The target is the bacterial CRISPR-associated endoribonuclease Cas2.

Target sequence: MFIMVSYDIKDDVIRRRVQKIMEGFGERVQYSVFECLLTDSQYKTMKDKLQGIIDSSDSVRFYMLCDSCRKKIEYSGYNKILDDDQYFIV

Starting binder sequence: SRLERIAERFARARGQPGGAVLFHRPSPDLVEISAPVYDDPDPNSPDAIPRRERVTILRSEAERFVRALYRRFRELGIEVGGRDQLIAFVNRN

This is the structural model for those sequences.
């Protein structure tokens, strides 16, 4: 499944920990935005780990995109977007 | 062999809950392989933070890597289908 994750975390220490977790699951495409290709089990694991470190003032959003919606993603400037025709998951 | 050691680590990662091995074709000549690897022996610990270990190899080496990966799956008792489809994917022009 393709998941875009965007976060707004004020504490620098917590934000760096979130970034480390996200780097284990996906690719950074913006300062606080990641794109992930995950199984359902990986997605649950990622969410559980983030829940364990963020607090009530932090914001994390998870956007699950279908294949057609993913192909409509556009960018300006230099950017990297995961293309599912170029990936295989086992 | 370096590729066999990497295949071992990625096979162990696949055997963990939520583990998956991602194959990427960034160019016709390259295959990038990655998996969420935990340094902590308990990946379900709240303090466990995965790192995405990533290796980029020549397409000509990728089938050997896939076969090593699936050999490790068998040795570890991990049931994973799709070997032939993955071999076709990494050999795609």
């Amino acid at each position: 499944m393709f998941i875009m994750v965007s976060y707004d975390i004020k504490d620098d220490v917590i934000r760096r920990r979130v970034q480390k977790i996200m780097e284990g699951f996906g690719e950074r495409v913006q300062y606080s935005v990641f794109e992930c290709l995950l199984t359902d089990s990986q997605y649950k694991t990622m969410k559980d780990k983030l829940q364990g470190i963020i607090d009530s003032s932090d914001s994390v959003r998870f956007y699950m995109l279908c294949d057609s919606c993913r192909k409509k993603i556009e960018y300006s400037g230099y950017n990297k977007i995961l293309d599912d025709d170029q990936y295989f998951i086992v | 062999s370096r590729l066999e050691r990497i295949a071992e680590r990625f096979a162990r990662a696949r055997g963990q809950p939520g583990g998956a091995v991602l194959f990427h074709r960034p160019s016709p000549d390259l295959v990038e392989i990655s998996a969420p690897v935990y340094d902590d022996p308990d990946p379900n610990s709240p303090d466990a933070i995965p790192r995405r270990e990533r290796v980029t190899i020549l397409r000509s080496e990728a089938e050997r890597f896939v076969r090593a990966l699936y050999r490790r799956f068998r040795e570890l008792g991990i049931e994973v289908g799709g070997r032939d489809q993955l071999i076709a994917f990494v050999n795609r022009n």

All structures and outcomes described here are computed predictions that have not been verified by measurement.

## Variant 1: P36W and F89R

Built from the starting design, the first running best, the P36W/F89R variant is predicted to be the weaker binder. Binder W36 gains a hydrogen bond to the backbone of target G24, but binder R89 loses the phenylalanine's packing against target Q86 and Y87. Losses here and elsewhere may outweigh the gain.

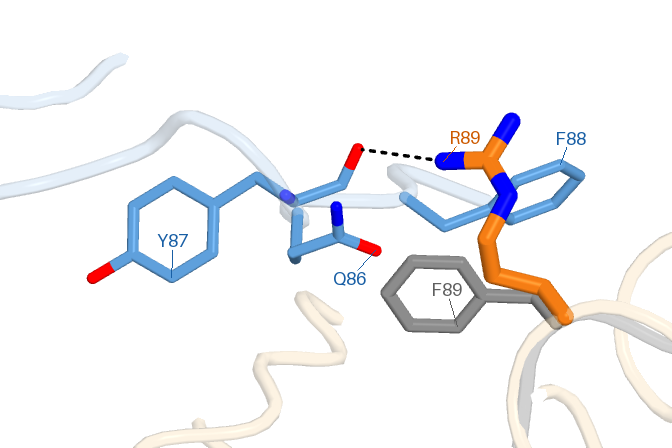
F89R near target Q86, Y87 and F88, with the old binder overlaid on the new pose (old side chain gray, new orange, target blue). The close-ups each come from a single predicted structure, whose polar contacts are dashed; the discussion ignores those that don't recur across predictions.

## Variant 2: R51K and F89W

Between the running best and the R51K/F89W variant, neither is predicted to bind better. Binder W89 covers target Q86, Y87 and F88 as phenylalanine does, and the replaced R51 had only a marginal contact. The larger ring appears to add nothing.

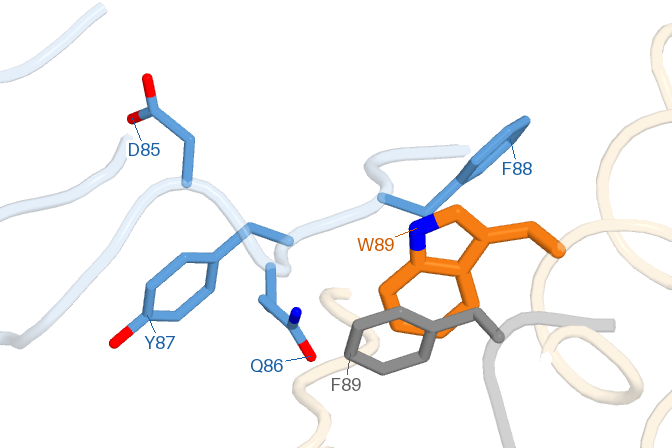
F89W beside target D85 through F88.

## Variant 3: P36Q and Y38W

The P36Q/Y38W variant is predicted to be a better binder than the running best. In the binder's second strand, Q36 hydrogen-bonds to the backbone of target G24, which proline, lacking a donor, cannot do. Binder loop residue W38 keeps the tyrosine's contact with target K49 and spreads onto F25 and T45, plausibly through its broader ring. Either replacement may be responsible, and both are carried forward.

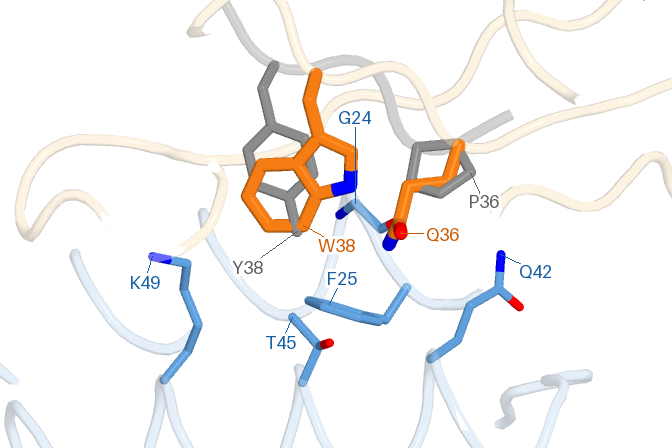
P36Q and Y38W with target G24, F25, Q42, T45 and K49.

## Variant 4: H24R and P26W

If H24R and P26W are made, binding is expected to improve. In the binder's first strand, R24 gives up the histidine's contact with target Y87, keeps L37, and uses its positive charge to pair with D85. Binder W26 rests against target I81, where proline made no stable contact. Both are carried forward, their separate contributions unresolved.

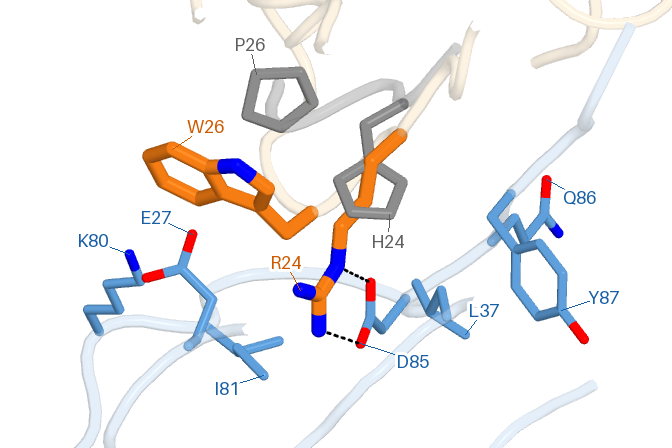
H24R and P26W with target L37, I81, D85 and Y87.

## Variant 5: P28R and R52E

With P28R and R52E, predicted binding comes out far weaker than for the running best, and the binder cannot be placed reliably. Binder R52 normally lies across target E23 through G26 and forms a salt bridge with E27. Glutamate could be repelled by this acidic patch, although P28R may also contribute.

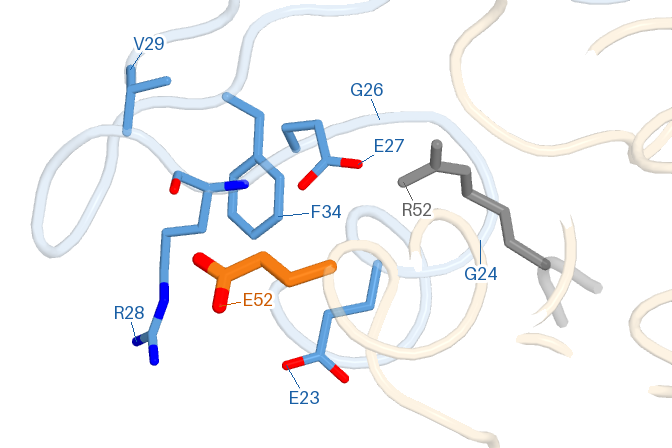
R52E overlaid on the earlier pose, near target E23, G24, G26 and E27.

## Variant 6: A20Q and L86F

When the binder is modified through A20Q and L86F, its predicted affinity falls sharply. Binder Q20 adds a hydrogen bond to target Q42, and binder F86 retains the leucine's contacts with target F88 and V90. Little is visibly lost, so the contacts do not explain the drop.

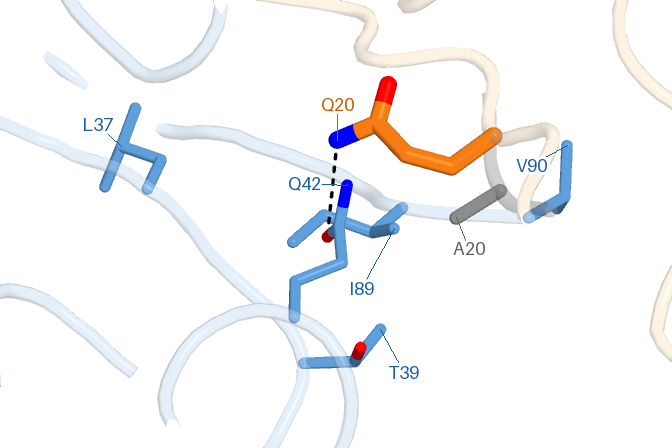
A20Q among target T39, Q42, I89 and V90.

## Variant 7: W38E and V80W

Built from the running best, the W38E/V80W variant is modelled as much the weaker binder. Binder E38 abandons target F25, T45 and K49, while binder W80 touches target V90 just as valine does. Lost aromatic packing is the likely cost, though added bulk at position 80 may also matter.

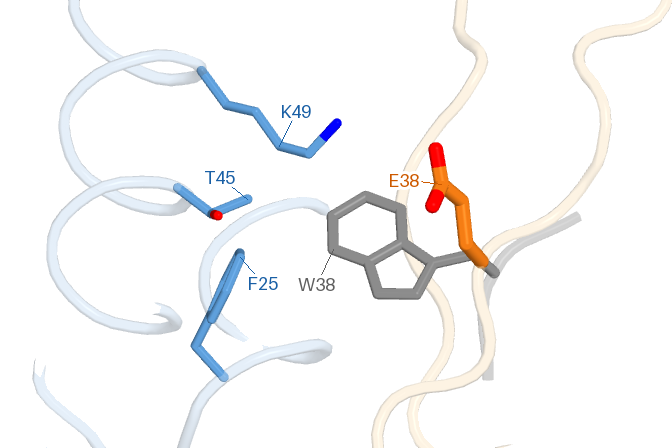
W38E opposite target F25, T45 and K49.

## Variant 8: N44T and F89D

Of the running best and the N44T/F89D variant, neither has the edge in predicted binding. Binder position 44 stays peripheral, and D89 keeps target F88 but releases Q86 and Y87. A new salt bridge from binder R25 to target D84 may compensate, so a ring at position 89 seems dispensable here.

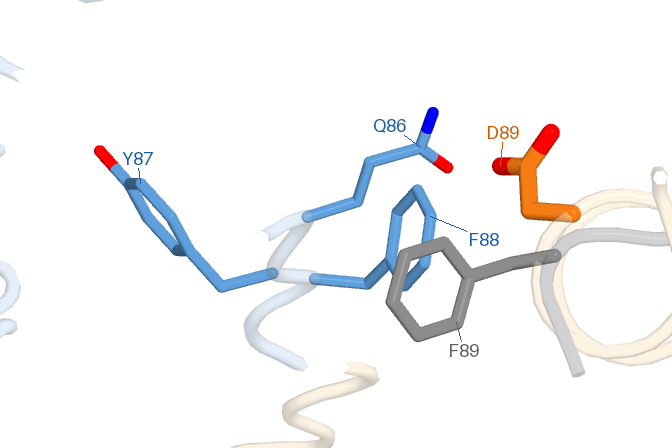
F89D beside target Q86, Y87 and F88.

## Variant 9: P28E and E32Q

The P28E/E32Q variant is predicted to be a far worse binder than the running best. E32Q removes a negative charge close to target E27, which should be favorable, and binder E28 finds no partner. However, binder L22 and R24 both lose their packing against target L37, which may cost more.

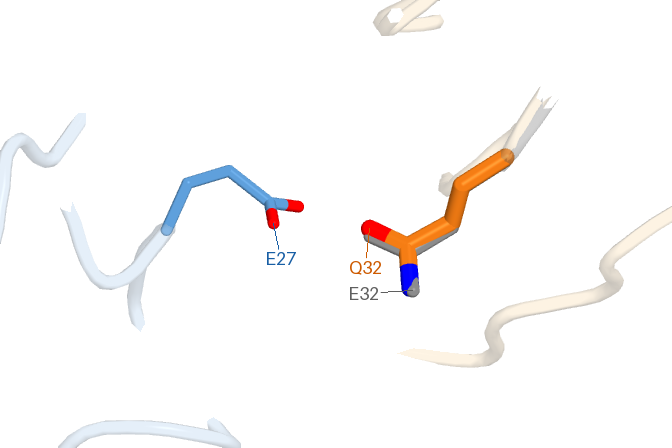
E32Q near target E27, with the old binder overlaid on the new pose.

## Variant 10: P46E and F89H

If P46E and F89H are made, binding is expected to be much poorer. Binder E46 only grazes target R17, and binder H89 preserves the phenylalanine's contacts. Elsewhere, binder R24 loses its salt bridge to target D85, but the replaced sites offer no clear explanation.

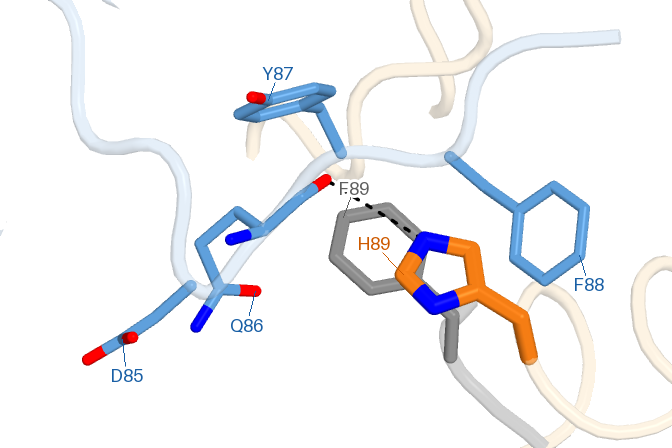
F89H beside target D85 through F88.

## Variant 11: R25N and R54N

With R25N and R54N, computed binding comes out weaker than for the running best. Binder N25 retains the main-chain hydrogen bond to target Q86, which needs no particular side chain. The short, neutral N54 loses the arginine's salt bridge with target E27, a plausible source of the decline.

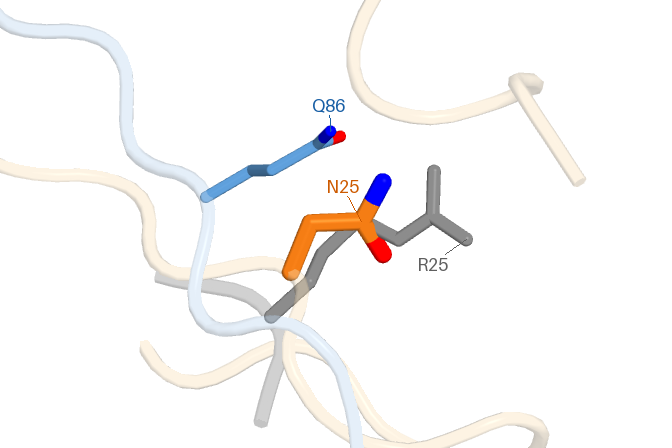
R25N next to target Q86.

## Variant 12: V21E and F23L

Modified through V21E and F23L, the binder falls steeply in predicted affinity, and no dependable complex emerges. In the running best, these first-strand positions pair backbone to backbone with target V90 and F88. Valine and phenylalanine both favor strands, so replacing them may unsettle the pairing or the fold.

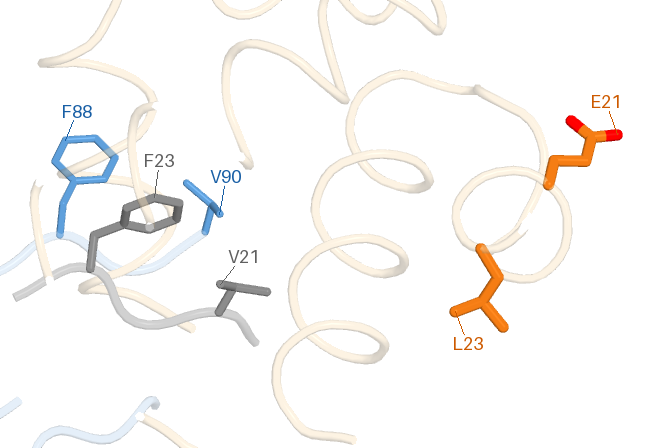
V21E and F23L overlaid on the earlier pose, near target F88 and V90.

## Variant 13: F23Y and R52Y

The F23Y/R52Y variant, built from the running best, is by far the weaker binder in the prediction. Its placement is too uncertain to assign contacts. Tyrosine removes the charge that binder R52 offers target E27 and adds a hydroxyl on the pairing strand at position 23, but the cause is unresolved.

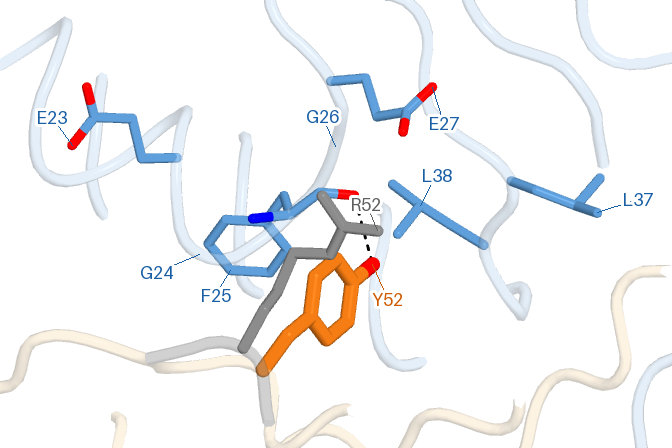
R52Y near target E23 through E27.

## Variant 14: G18D and R52L

Of the running best and the G18D/R52L variant, the better predicted binder is the variant. Binder D18 hydrogen-bonds to target S41, which glycine only brushed. In the binder's third strand, L52 lies on target G24 and G26, whose lack of side chains may suit close nonpolar packing. Target E27 loses binder R52 and R54 as partners but pairs with binder R24 instead. Both replacements are carried forward, and neither can be credited alone.

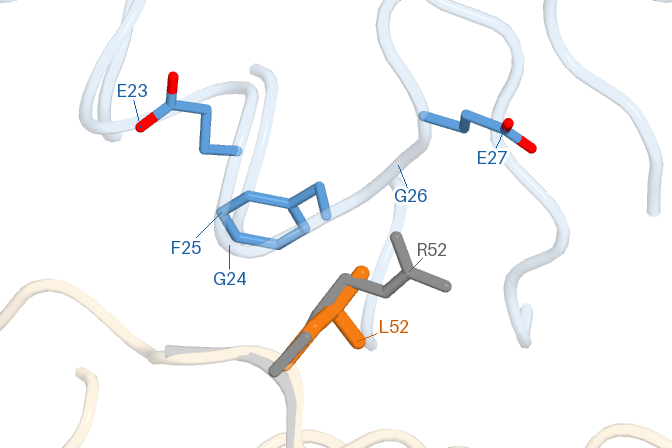
R52L against target E23 through E27.

## Variant 15: I49S and P50D

The I49S/P50D variant is computed to be a much worse binder than the running best. Binder I49 ordinarily rests on target K20 and I21, and binder P50 on target G24 and F25. The polar replacements lose these contacts and the binder shifts, suggesting that this loop is a nonpolar anchor.

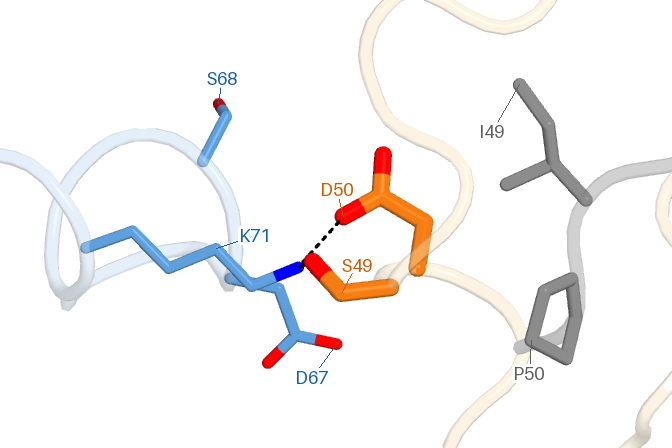
I49S and P50D with target D67, S68 and K71, the old binder overlaid on the new pose.

## Variant 16: F23M and R54A

If F23M and R54A are made, binding is predicted to be poorer. Binder M23 keeps the backbone bond to target F88, and binder R54 was already marginal. The effect may be indirect, since salt bridges from binder R24 and E32 to target E27 and K80, respectively, disappear.

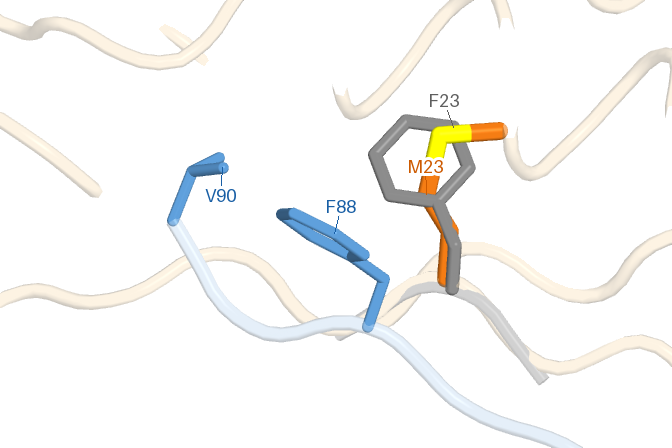
F23M near target F88 and V90.

## Variant 17: R24H and W26P

With the reversions R24H and W26P, modelled binding comes out far weaker than for the running best. Binder H24 lacks the salt bridges to target E27 and D85. Binder P26, smaller and without a backbone NH, loses packing against target K80 and I81 and backbone bonds to L82 and D83. This supports the value of R24 and W26 as a pair.

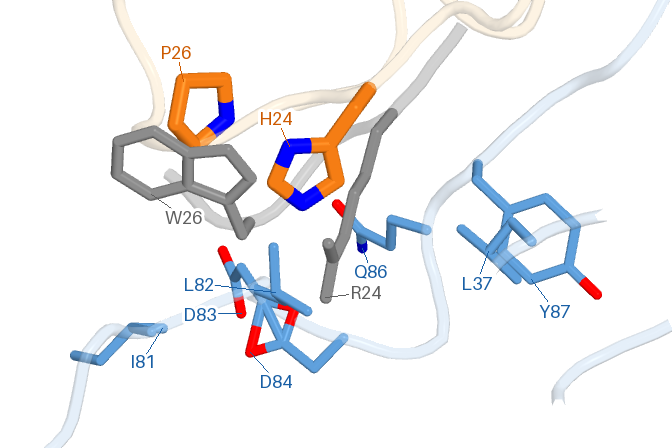
R24H and W26P with target L37, I81, L82, D83 and Y87.

## Variant 18: A20G and S27K

When the binder is altered through A20G and S27K, its predicted affinity falls. Both loop positions only skim the target, before and after. Binder W26, however, loses its backbone bonds to target L82 and D83, perhaps because the neighboring lysine reshapes its loop.

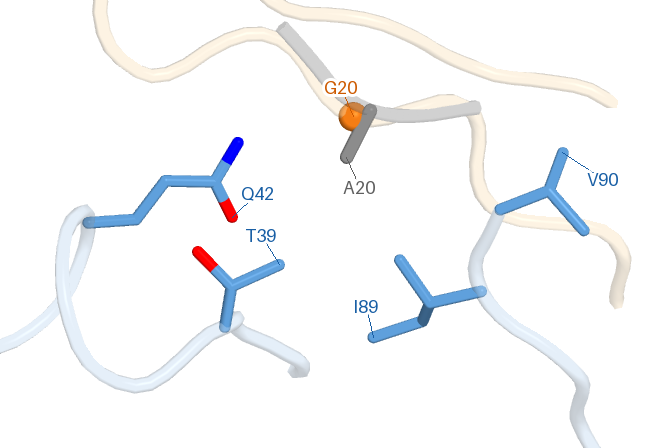
A20G among target T39, Q42, I89 and V90.

## Variant 19: P50E and Q85E

Built from the running best, the P50E/Q85E variant is predicted to bind far more weakly. Binder E85 still contacts target F88, but binder E50 leaves target G24 and F25, and the binder moves. As in variant 15, an acid at position 50 appears ill suited to this surface, though neither variant isolates it.

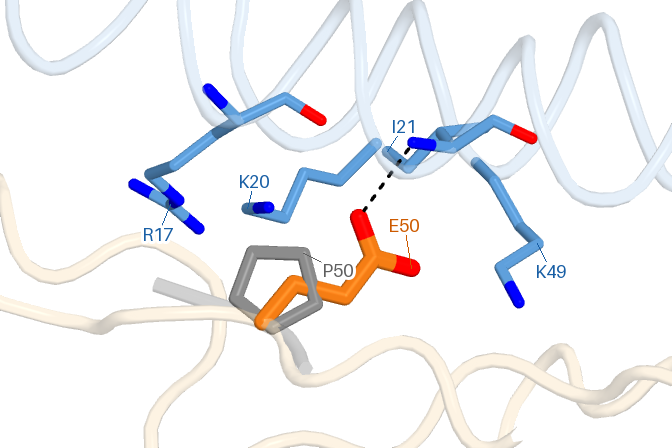
P50E with target R17, K20, I21 and K49, the old binder overlaid on the new pose.

## Final design

Variant 14 is the overall best. It carries G18D, H24R, P26W, P36Q, Y38W and R52L, has a confidently modelled interface, and is predicted to bind far better than the starting design.

Final binder sequence: SRLERIAERFARARGQPDGAVLFRRWSPDLVEISAQVWDDPDPNSPDAIPRLERVTILRSEAERFVRALYRRFRELGIEVGGRDQLIAFVNRN

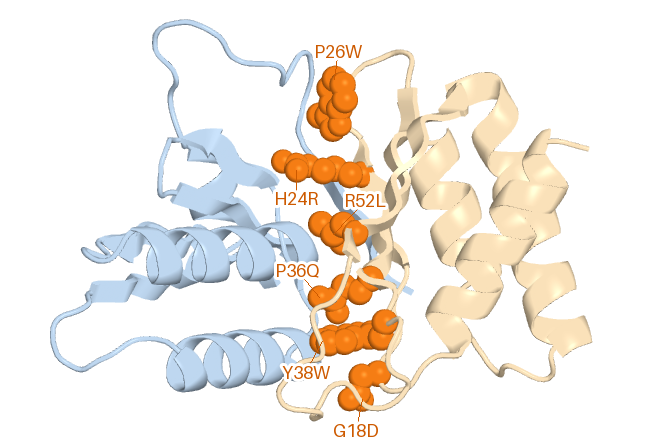
The final complex, with the target pale blue, the binder pale orange and side chains that differ from the start as orange spheres.

## What the predictions favor

The predictions favor a binder whose V21, F23, R25 and W26 pair through their backbones with the target's C-terminal stretch, L82 to V90, while binder L22 and L86 supply nonpolar packing. Arginine at binder position 24 suits target E27 and D85, and tryptophan at 26 covers target K80 and I81.

Around target G24 and F25, they favor a hydrogen-bond donor such as glutamine at binder position 36, a broad aromatic at 38, and nonpolar I49, P50 and L52. Binder D18 adds a hydrogen bond to target S41, while binder position 89 tolerates tryptophan or aspartate.

Because replacements came in pairs, individual cautions are inferences. The predictions disfavor acids at binder positions 38, 50 and 52, polar replacements in the 49–50 loop, changes to V21 or F23, and added contacts that come at the expense of packing against target L37.